# A minibinder against a single-strand DNA-binding protein

The surface this binder covers has two parts: the target's N-terminal loop with the short helix that follows it, and a neighbouring patch of valine-rich strands. The target is a single-strand DNA-binding protein from Pseudonocardiaceae, possibly just one domain of it.

Target sequence: MIGNLKIDQRATFAGLVFLSCEAKREMGSDRQATTKDGQLKWEVQVLGAVRNQFGQLSNEVIKVGIVARQNPAEGIAPFTPCELGDFEVGVMEKTKKNPDGTERIVGVTVWFRATEIVLAAGAAGKAA

The binder has 64 residues, with three strands and a helix.

Starting binder: QRLREEEFRGPPVIDAVVPRSEAERALREQARRDPGSSILPELEPVRADGGRPLYRLRIGLRRR

Folding the sequences together gives this model.
């Protein structure tokens, strides 16, 4: 596992735009997932503009986990330029159990986390 | 530190710019894994804006 690496988002993305925020559900349930101390988990989608090595932009939808007592996107319209507080990424090997109790690697799980959605002060002209 | 370039099995699963401290941590976490890790970090220094060293970190599946 390589976990919780802090991203320099301005160097990674040409821009980020808020798309949506939904309650993160527990698997197979309508119940919103929580931390052990009872804070609610949210799944935020942002659109990230990524520049490749040839200078071409591509747009990627990124799902970001945020833990907050209230909806972190309250009052934020879709397609609003934004940044993410403490934007992090992690990766771990995805395993399956064999019948004999041993595990094998079948892929990877990638996750993104942040602490909040921040409207960019330097992008005030964009939000206007 | 930049390592030898190796082809990933498919596209990288992470492609992000990180500060030097995070790049070093990714290498340490990879080095701590016993044999059999399929996750391979690759680093490329990028031109720092404002003088702070930055690295493009690509993490992918190791080619078998």
């Amino acid at each position: 596992m390589i976990g919780n690496l802090k991203i320099d988002q301005r160097a990674t993305f040409a821009g980020l735009v808020f798309l949506s925020c939904e309650a993160k559900r527990e698997m197979g349930s309508d119940r919103q997932a929580t931390t052990k101390d009872g804070q609610l988990k949210w799944e935020v989608q942002v659109l990230g503009a990524v520049r490749n090595q040839f200078g071409q932009l591509s747009n990627e939808v990124i799902k970001v986990g945020i833990v907050a007592r209230q909806n972190p996107a309250e009052g934020i319209a879709p397609f609003t330029p934004c940044e993410l507080g403490d934007f992090e990424v992690g990766v771990m090997e995805k395993t399956k159990k064999n019948p004999d109790g041993t595990e094998r690697i079948v892929g990877v799980t990638v996750w993104f986390r942040a602490t909040e959605i921040v409207l960019a002060a330097g992008a005030a002209g964009k939000a206007a | 530190q930049r390592l030898r370039e190796e082809e990933f099995r498919g596209p990288p699963v992470i492609d992000a710019v990180v500060p030097r401290s995070e790049a070093e941590r990714a290498l340490r976490e990879q080095a701590r894994r016993d044999p059999g890790s399929s996750i391979l970090p690759e680093l490329e220094p990028v031109r720092a804006d404002g003088g702070r060293p930055l690295y493009r970190l690509r993490i992918g599946l190791r080619r078998r």

Every structure here, and every gain, loss or tie, is a computed estimate rather than a measurement. Each variant is built on the best design so far, the current lead, and compared with it. Mutations are always in the binder, and target residues are identified as such.

## The first strand and the start of the helix

Q: Is the variant with V13A, R33Q and P41V predicted to improve on the starting design?

A: Yes, and it becomes the current lead. All three positions loosen their contacts: residue 13, in the first strand, with target V108 and V110; loop residue 33 with target M1; and residue 41, in the second strand, with target I2. Binder I39 also leaves target V91. However, binder R52 gains a salt bridge to target D8, which may compensate. No single mutation can take the credit.

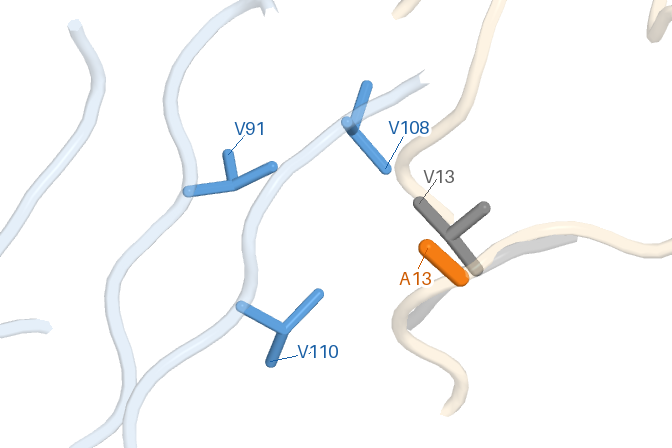
V13A beside target V91, V108 and V110, with the old side chain gray, the new one orange and target residues blue. Here and below, any dashes link polar atoms that lie close in one sampled model; the description keeps to bonds found in a majority of the models.

Q: Do A13Y, A16R and I59M make the binder less effective in the prediction?

A: Yes, far less, and no reliable bound structure emerges. In the lead, A13 grazes target V108 and V110, A16 rests on target I7, and I59, in the third strand, meets target V91. A bulky ring or a charged arginine may fit poorly among these nonpolar side chains.

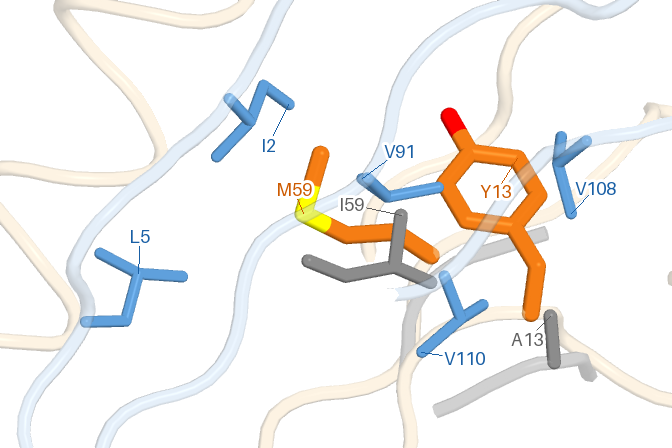
A13Y and I59M, overlaid on the earlier pose, with target I2, L5, V91, V108 and V110.

Q: Does R20E improve predicted binding?

A: No, it is roughly neutral, and the lead stays. Neither side chain at this helix position keeps a steady contact with the target, which probably explains why reversing the charge matters so little. Binder R25 loses its hydrogen bond to the backbone of target G3 without evident cost.

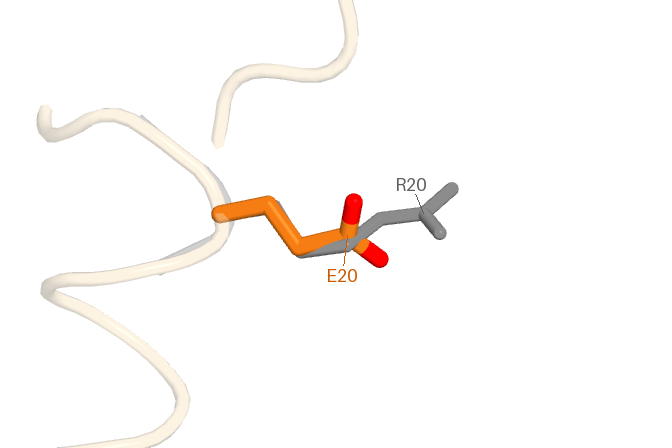
R20E, with no target residue near enough to draw.

Q: Are Q1S, R2S and I14F expected to increase affinity?

A: No, a large decrease is expected. Binder positions 1 and 2 have no lasting target contact before or after, so suspicion falls on position 14. Isoleucine there lies across target V89, V91 and V110. Phenylalanine keeps V89 but trades the others for target I7, which binder A16 loses. A flat ring seems a poor substitute for a branched side chain on this patch.

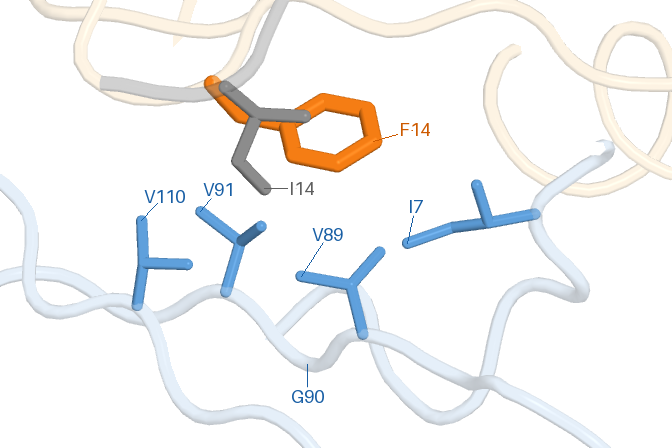
I14F with target I7, V89, G90, V91 and V110.

## The helix and the third strand

Q: How does a variant with A26G, Q30M and L61Q compare with the current lead?

A: It probably underperforms. Glycine at helix position 26 gives up close contact with target L5, while residue 30 only brushes target I2 either way. In the third strand, L61 sits against target G107 and V108, whereas polar glutamine merely skims that stretch. The salt bridge from binder R52 to target D8 also disappears. Lost nonpolar contact plausibly contributes to the decline.

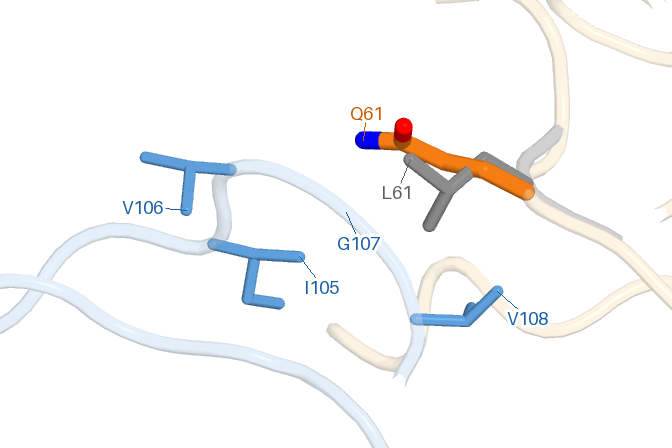
L61Q with target I105, V106, G107 and V108.

Q: Should we keep or drop the variant with R2K, A26Q and I59K?

A: Drop it; predicted binding suffers badly, and the binder has no dependable placement. Binder R2 has no steady target contact to lose, but A26 and I59 cover target L5 and V91. Putting an amide and a charge against those hydrocarbons is likely to be costly.

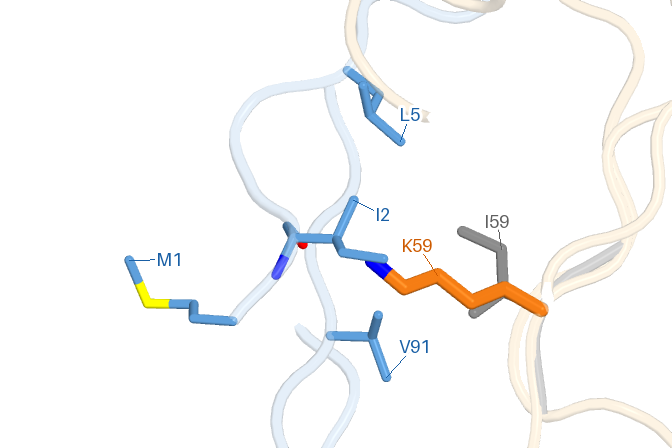
I59K, superimposed on the earlier pose, with target M1, I2, L5 and V91.

Q: Is L57I predicted to be an improvement on the current lead?

A: Yes, and it is carried forward. Both isomers, in the third strand, make only glancing contact with target L5. Binder A13 settles against target V108, but binder A16, R25 and A26 lose contacts with target I7, G3 and L5, respectively. The contacts do not explain the gain. Isoleucine branches next to the backbone and generally favors strands, so it may steady the binder's sheet.

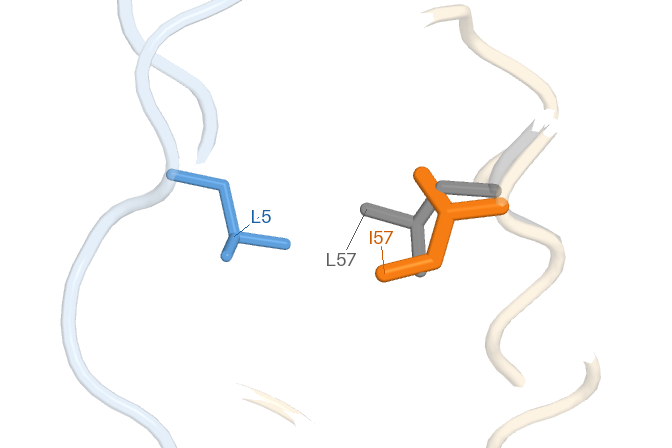
L57I beside target L5.

Q: Do A16V, A31L and E44A leave the binder less effective in the model?

A: No, it is about equally effective, so the lead is unchanged. Valine at 16 reaches target I7 and T12, where alanine only grazes T12. Binder positions 31 and 44 stay clear of the target. Meanwhile binder A13 loses its packing against target V108, and binder E29 its hydrogen bond to target G3, so gains and losses may cancel.

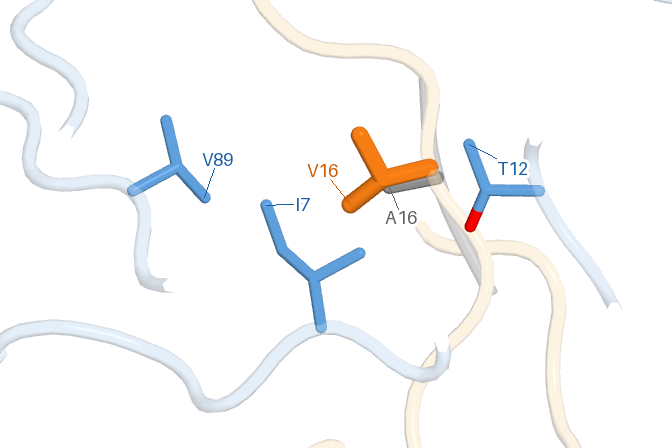
A16V with target I7, T12 and V89.

Q: Do A16G, A26Y and I57A improve predicted binding?

A: No, they make it much worse, and the complex cannot be modelled with confidence. The original residues touch the target lightly: A16 at its T12, A26 at its I2 and L5, and I57 at its L5. Trimming two strand residues could weaken the binder's fold, while tyrosine could crowd the target's loop.

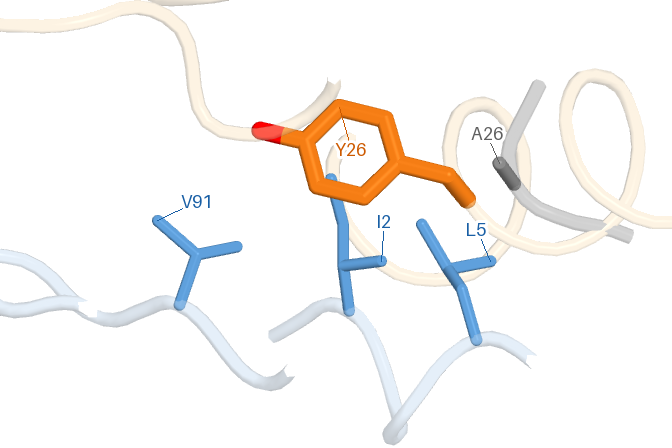
A26Y, placed on the earlier pose, with target I2, L5 and V91.

## Along the target's N-terminal loop

Q: Should we expect higher affinity from Q30I, I39H and R52H?

A: No, we should expect much lower affinity. Isoleucine at 30 makes closer contact with target I2, and histidine at 39 still lies against target E93. But histidine at loop position 52, shorter than arginine and mostly uncharged, loses the salt bridge to target D8. Binder I14 and I59 also pull away from target V110 and V91, respectively. These losses probably outweigh the new contact.

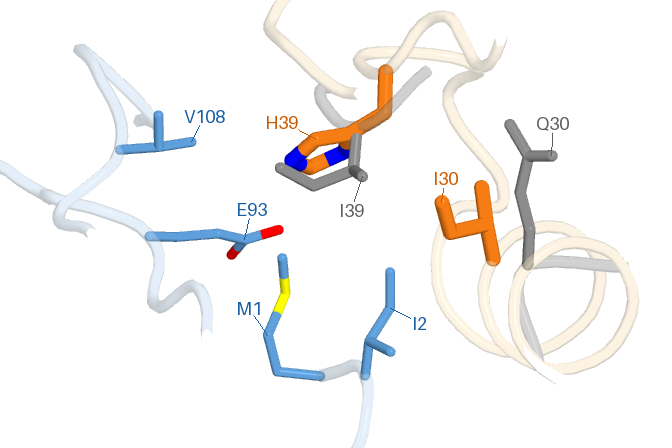
I39H and Q30I with target M1, I2, E93 and V108.

Q: How do V18N, E29P and I57K together measure up to the current lead?

A: They probably fall far short, yielding no trustworthy bound arrangement. In the lead, E29 leans on target I2 and hydrogen-bonds to the backbone of target G3. Proline cannot supply that side-chain bond and tends to break helices. The other mutations make strand residues polar, V18 near target K6 to D8 and I57 near target L5, which may also unsettle the fold.

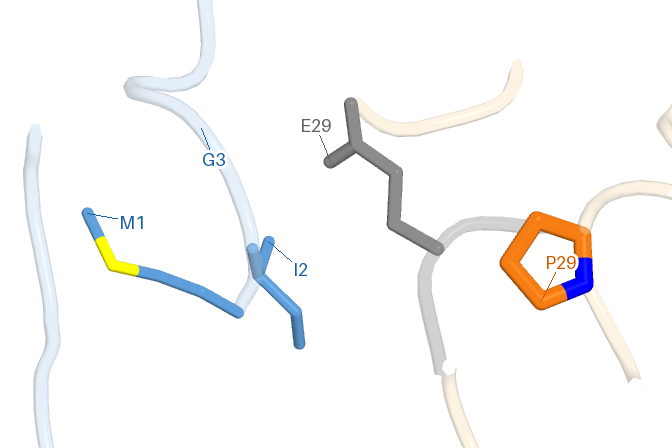
E29P, laid over the earlier pose, with target M1, I2 and G3.

Q: Would you keep or drop A16V combined with R58L and R64Q?

A: Keep it; predicted binding improves, and all three mutations join the lead. Valine again fills the space by target I7 and T12, and binder S37 gains a hydrogen bond to target E93. Binder positions 58 and 64 have no steady target contact in either form. Because A16V gave a tie with different partners, the gain belongs to the combination.

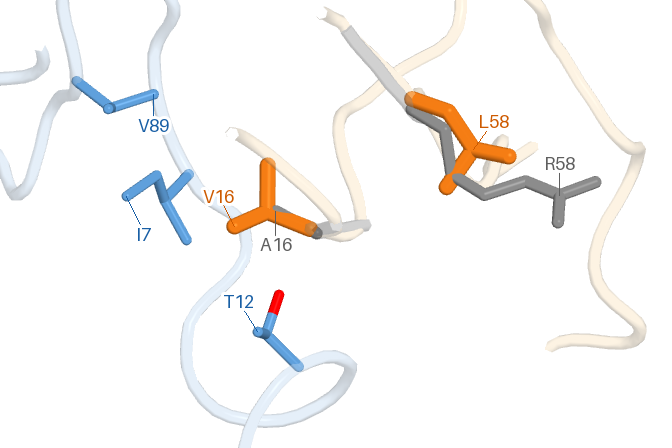
A16V and R58L with target I7, T12 and V89.

Q: Is the variant with V17P, V18S and Q33R predicted to beat the current lead?

A: No, it is a large step backward, with no convincing docked structure. Binder V17 pairs its backbone with target D8, hydrogen-bonds to target T12, and nestles against target A11 and T12. Proline lacks a backbone NH and distorts strands, making it the likeliest cause. Binder V18 and Q33 have only faint contacts, with target L5 to D8 and with target M1 and I2, respectively.

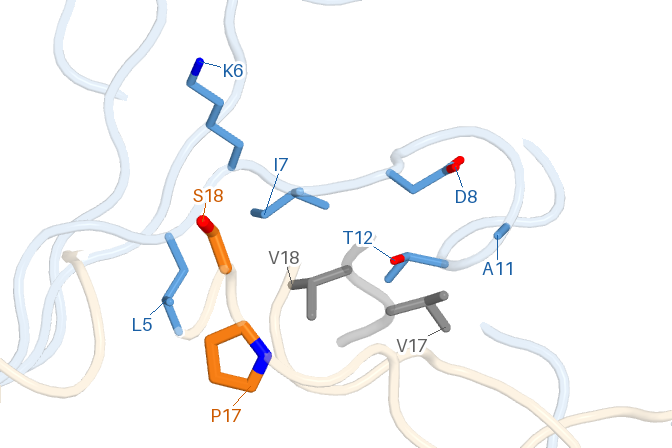
V17P and V18S, overlaid on the earlier pose, with target L5, K6, I7, D8, A11 and T12.

## Where the binder's strands meet the target

Q: Are V16A, R25N and L61I predicted to make the binder less effective?

A: Yes, much less effective. Alanine at 16 withdraws from target I7 and T12, and the short asparagine at helix position 25 loses arginine's hydrogen bond to the backbone of target N4. Binder E29 loses its bond to target G3 too. Isoleucine at 61 keeps leucine's contacts with target I105, G107 and V108, and binder R9, A26 and I39 gain contacts. The damage therefore seems to lie along the target's N-terminal segment, though L61I is not cleared.

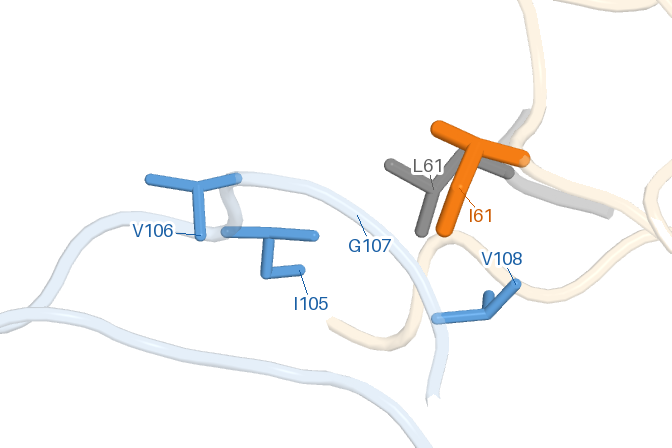
L61I with target I105, V106, G107 and V108.

Q: Does the model show better binding with I14P, S38T and L61I?

A: No, it shows far worse binding and cannot place the binder reliably. Proline at 14 could both bend the first strand and uncover target V89, V91 and V110. The other mutations add branching next to the backbone, where S38 meets target E93 and I105 and where L61 covers target I105, G107 and V108. Their shares cannot be separated.

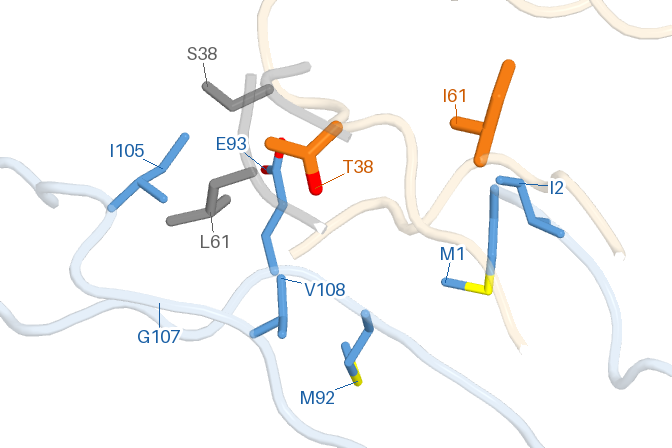
L61I and S38T, superimposed on the earlier pose, with target M1, I2, M92, E93, I105, G107 and V108.

Q: Is L54I expected to raise affinity?

A: No, little change is expected, and leucine stays. In the third strand, L54 rests against target D8, while isoleucine just brushes target D8 and A11. A hydrocarbon touching a charged aspartate probably contributes little, so loosening that contact costs little.

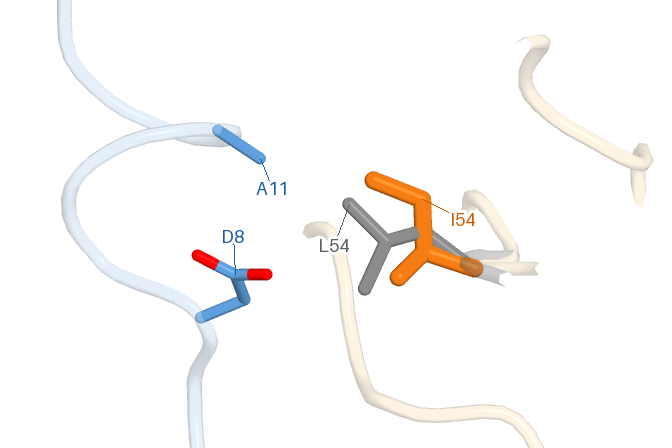
L54I with target D8 and A11.

Q: How does V16F fare against the current lead?

A: It probably does worse. Phenylalanine keeps valine's contacts with target I7 and T12 and adds target V89 and F112. More contact need not mean a better fit: the ring may be too large for this space, or less suited to the strand than valine.

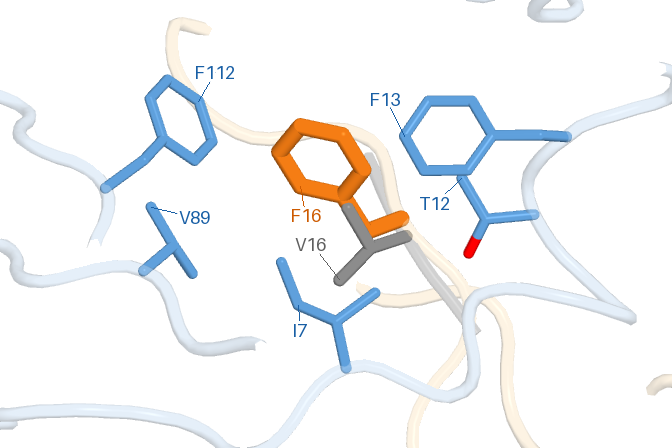
V16F with target I7, T12, F13, V89 and F112.

Q: Do we keep or drop the variant with I14A, E29I and I57L?

A: Drop it; predicted binding suffers. Alanine at 14 scarcely reaches target V89, V91 and V110. Isoleucine at 29 retains contact with target I2 but cannot hydrogen-bond to target G3. Leucine at 57 still grazes target L5 but undoes an earlier favorable mutation. Binder L61 also loses target I105, and new contacts from binder A26 and I39 apparently fail to compensate.

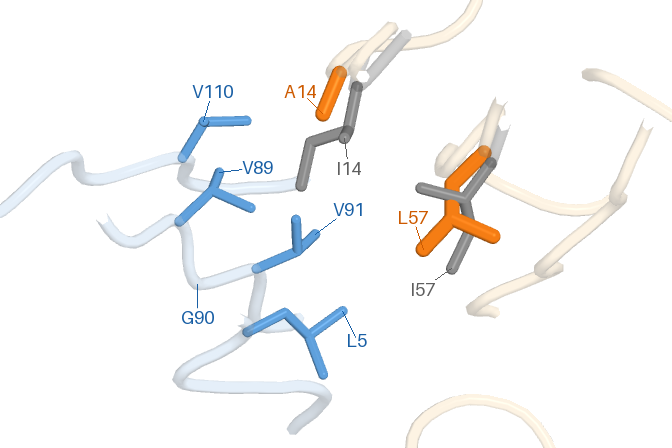
I14A and I57L with target L5, V89, G90, V91 and V110.

## What the target asks of a binder

The best design overall carries V13A, A16V, R33Q, P41V, L57I, R58L and R64Q. It is predicted to be far better than the starting design, and its interface is modelled with confidence.

Final binder: QRLREEEFRGPPAIDVVVPRSEAERALREQARQDPGSSILVELEPVRADGGRPLYRILIGLRRQ

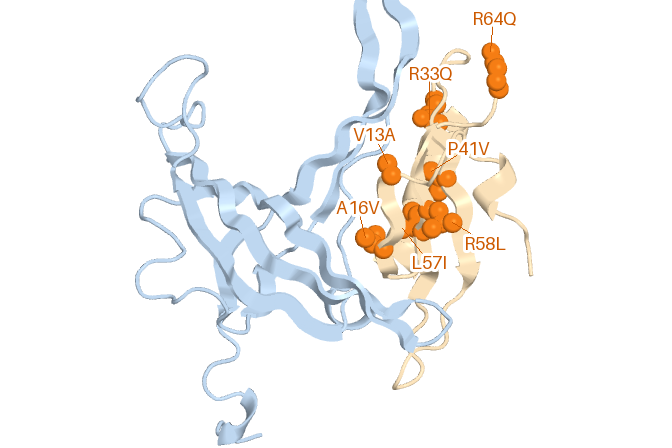
The final complex, with the target pale blue, the binder pale orange and side chains that differ from the start as orange spheres.

The predictions favor medium-sized aliphatic side chains against the target's strands: binder I14 on target V89, V91 and V110, binder I59 on target V91, and binder L61 on target I105, G107 and V108. Beside that patch, binder S37 and S38 hydrogen-bond to target E93.

Along the target's N-terminal segment, they favor a compact valine at binder position 16 and a free backbone NH at 17, the residue that pairs with target D8. Long polar side chains at binder E22, R25 and E29 reach the backbone of target K6, N4 and G3, respectively, and binder R52 supplies a positive charge for target D8. Isoleucine is preferred to leucine at binder position 57, while positions 20 and 54 tolerate the changes tried.

The predictions argue against phenylalanine at binder position 16. With less certainty, since these mutations come in groups, they also discourage prolines in the contacting strand or helix, rings or very small residues at 14, and polar side chains at 57, 59 and 61.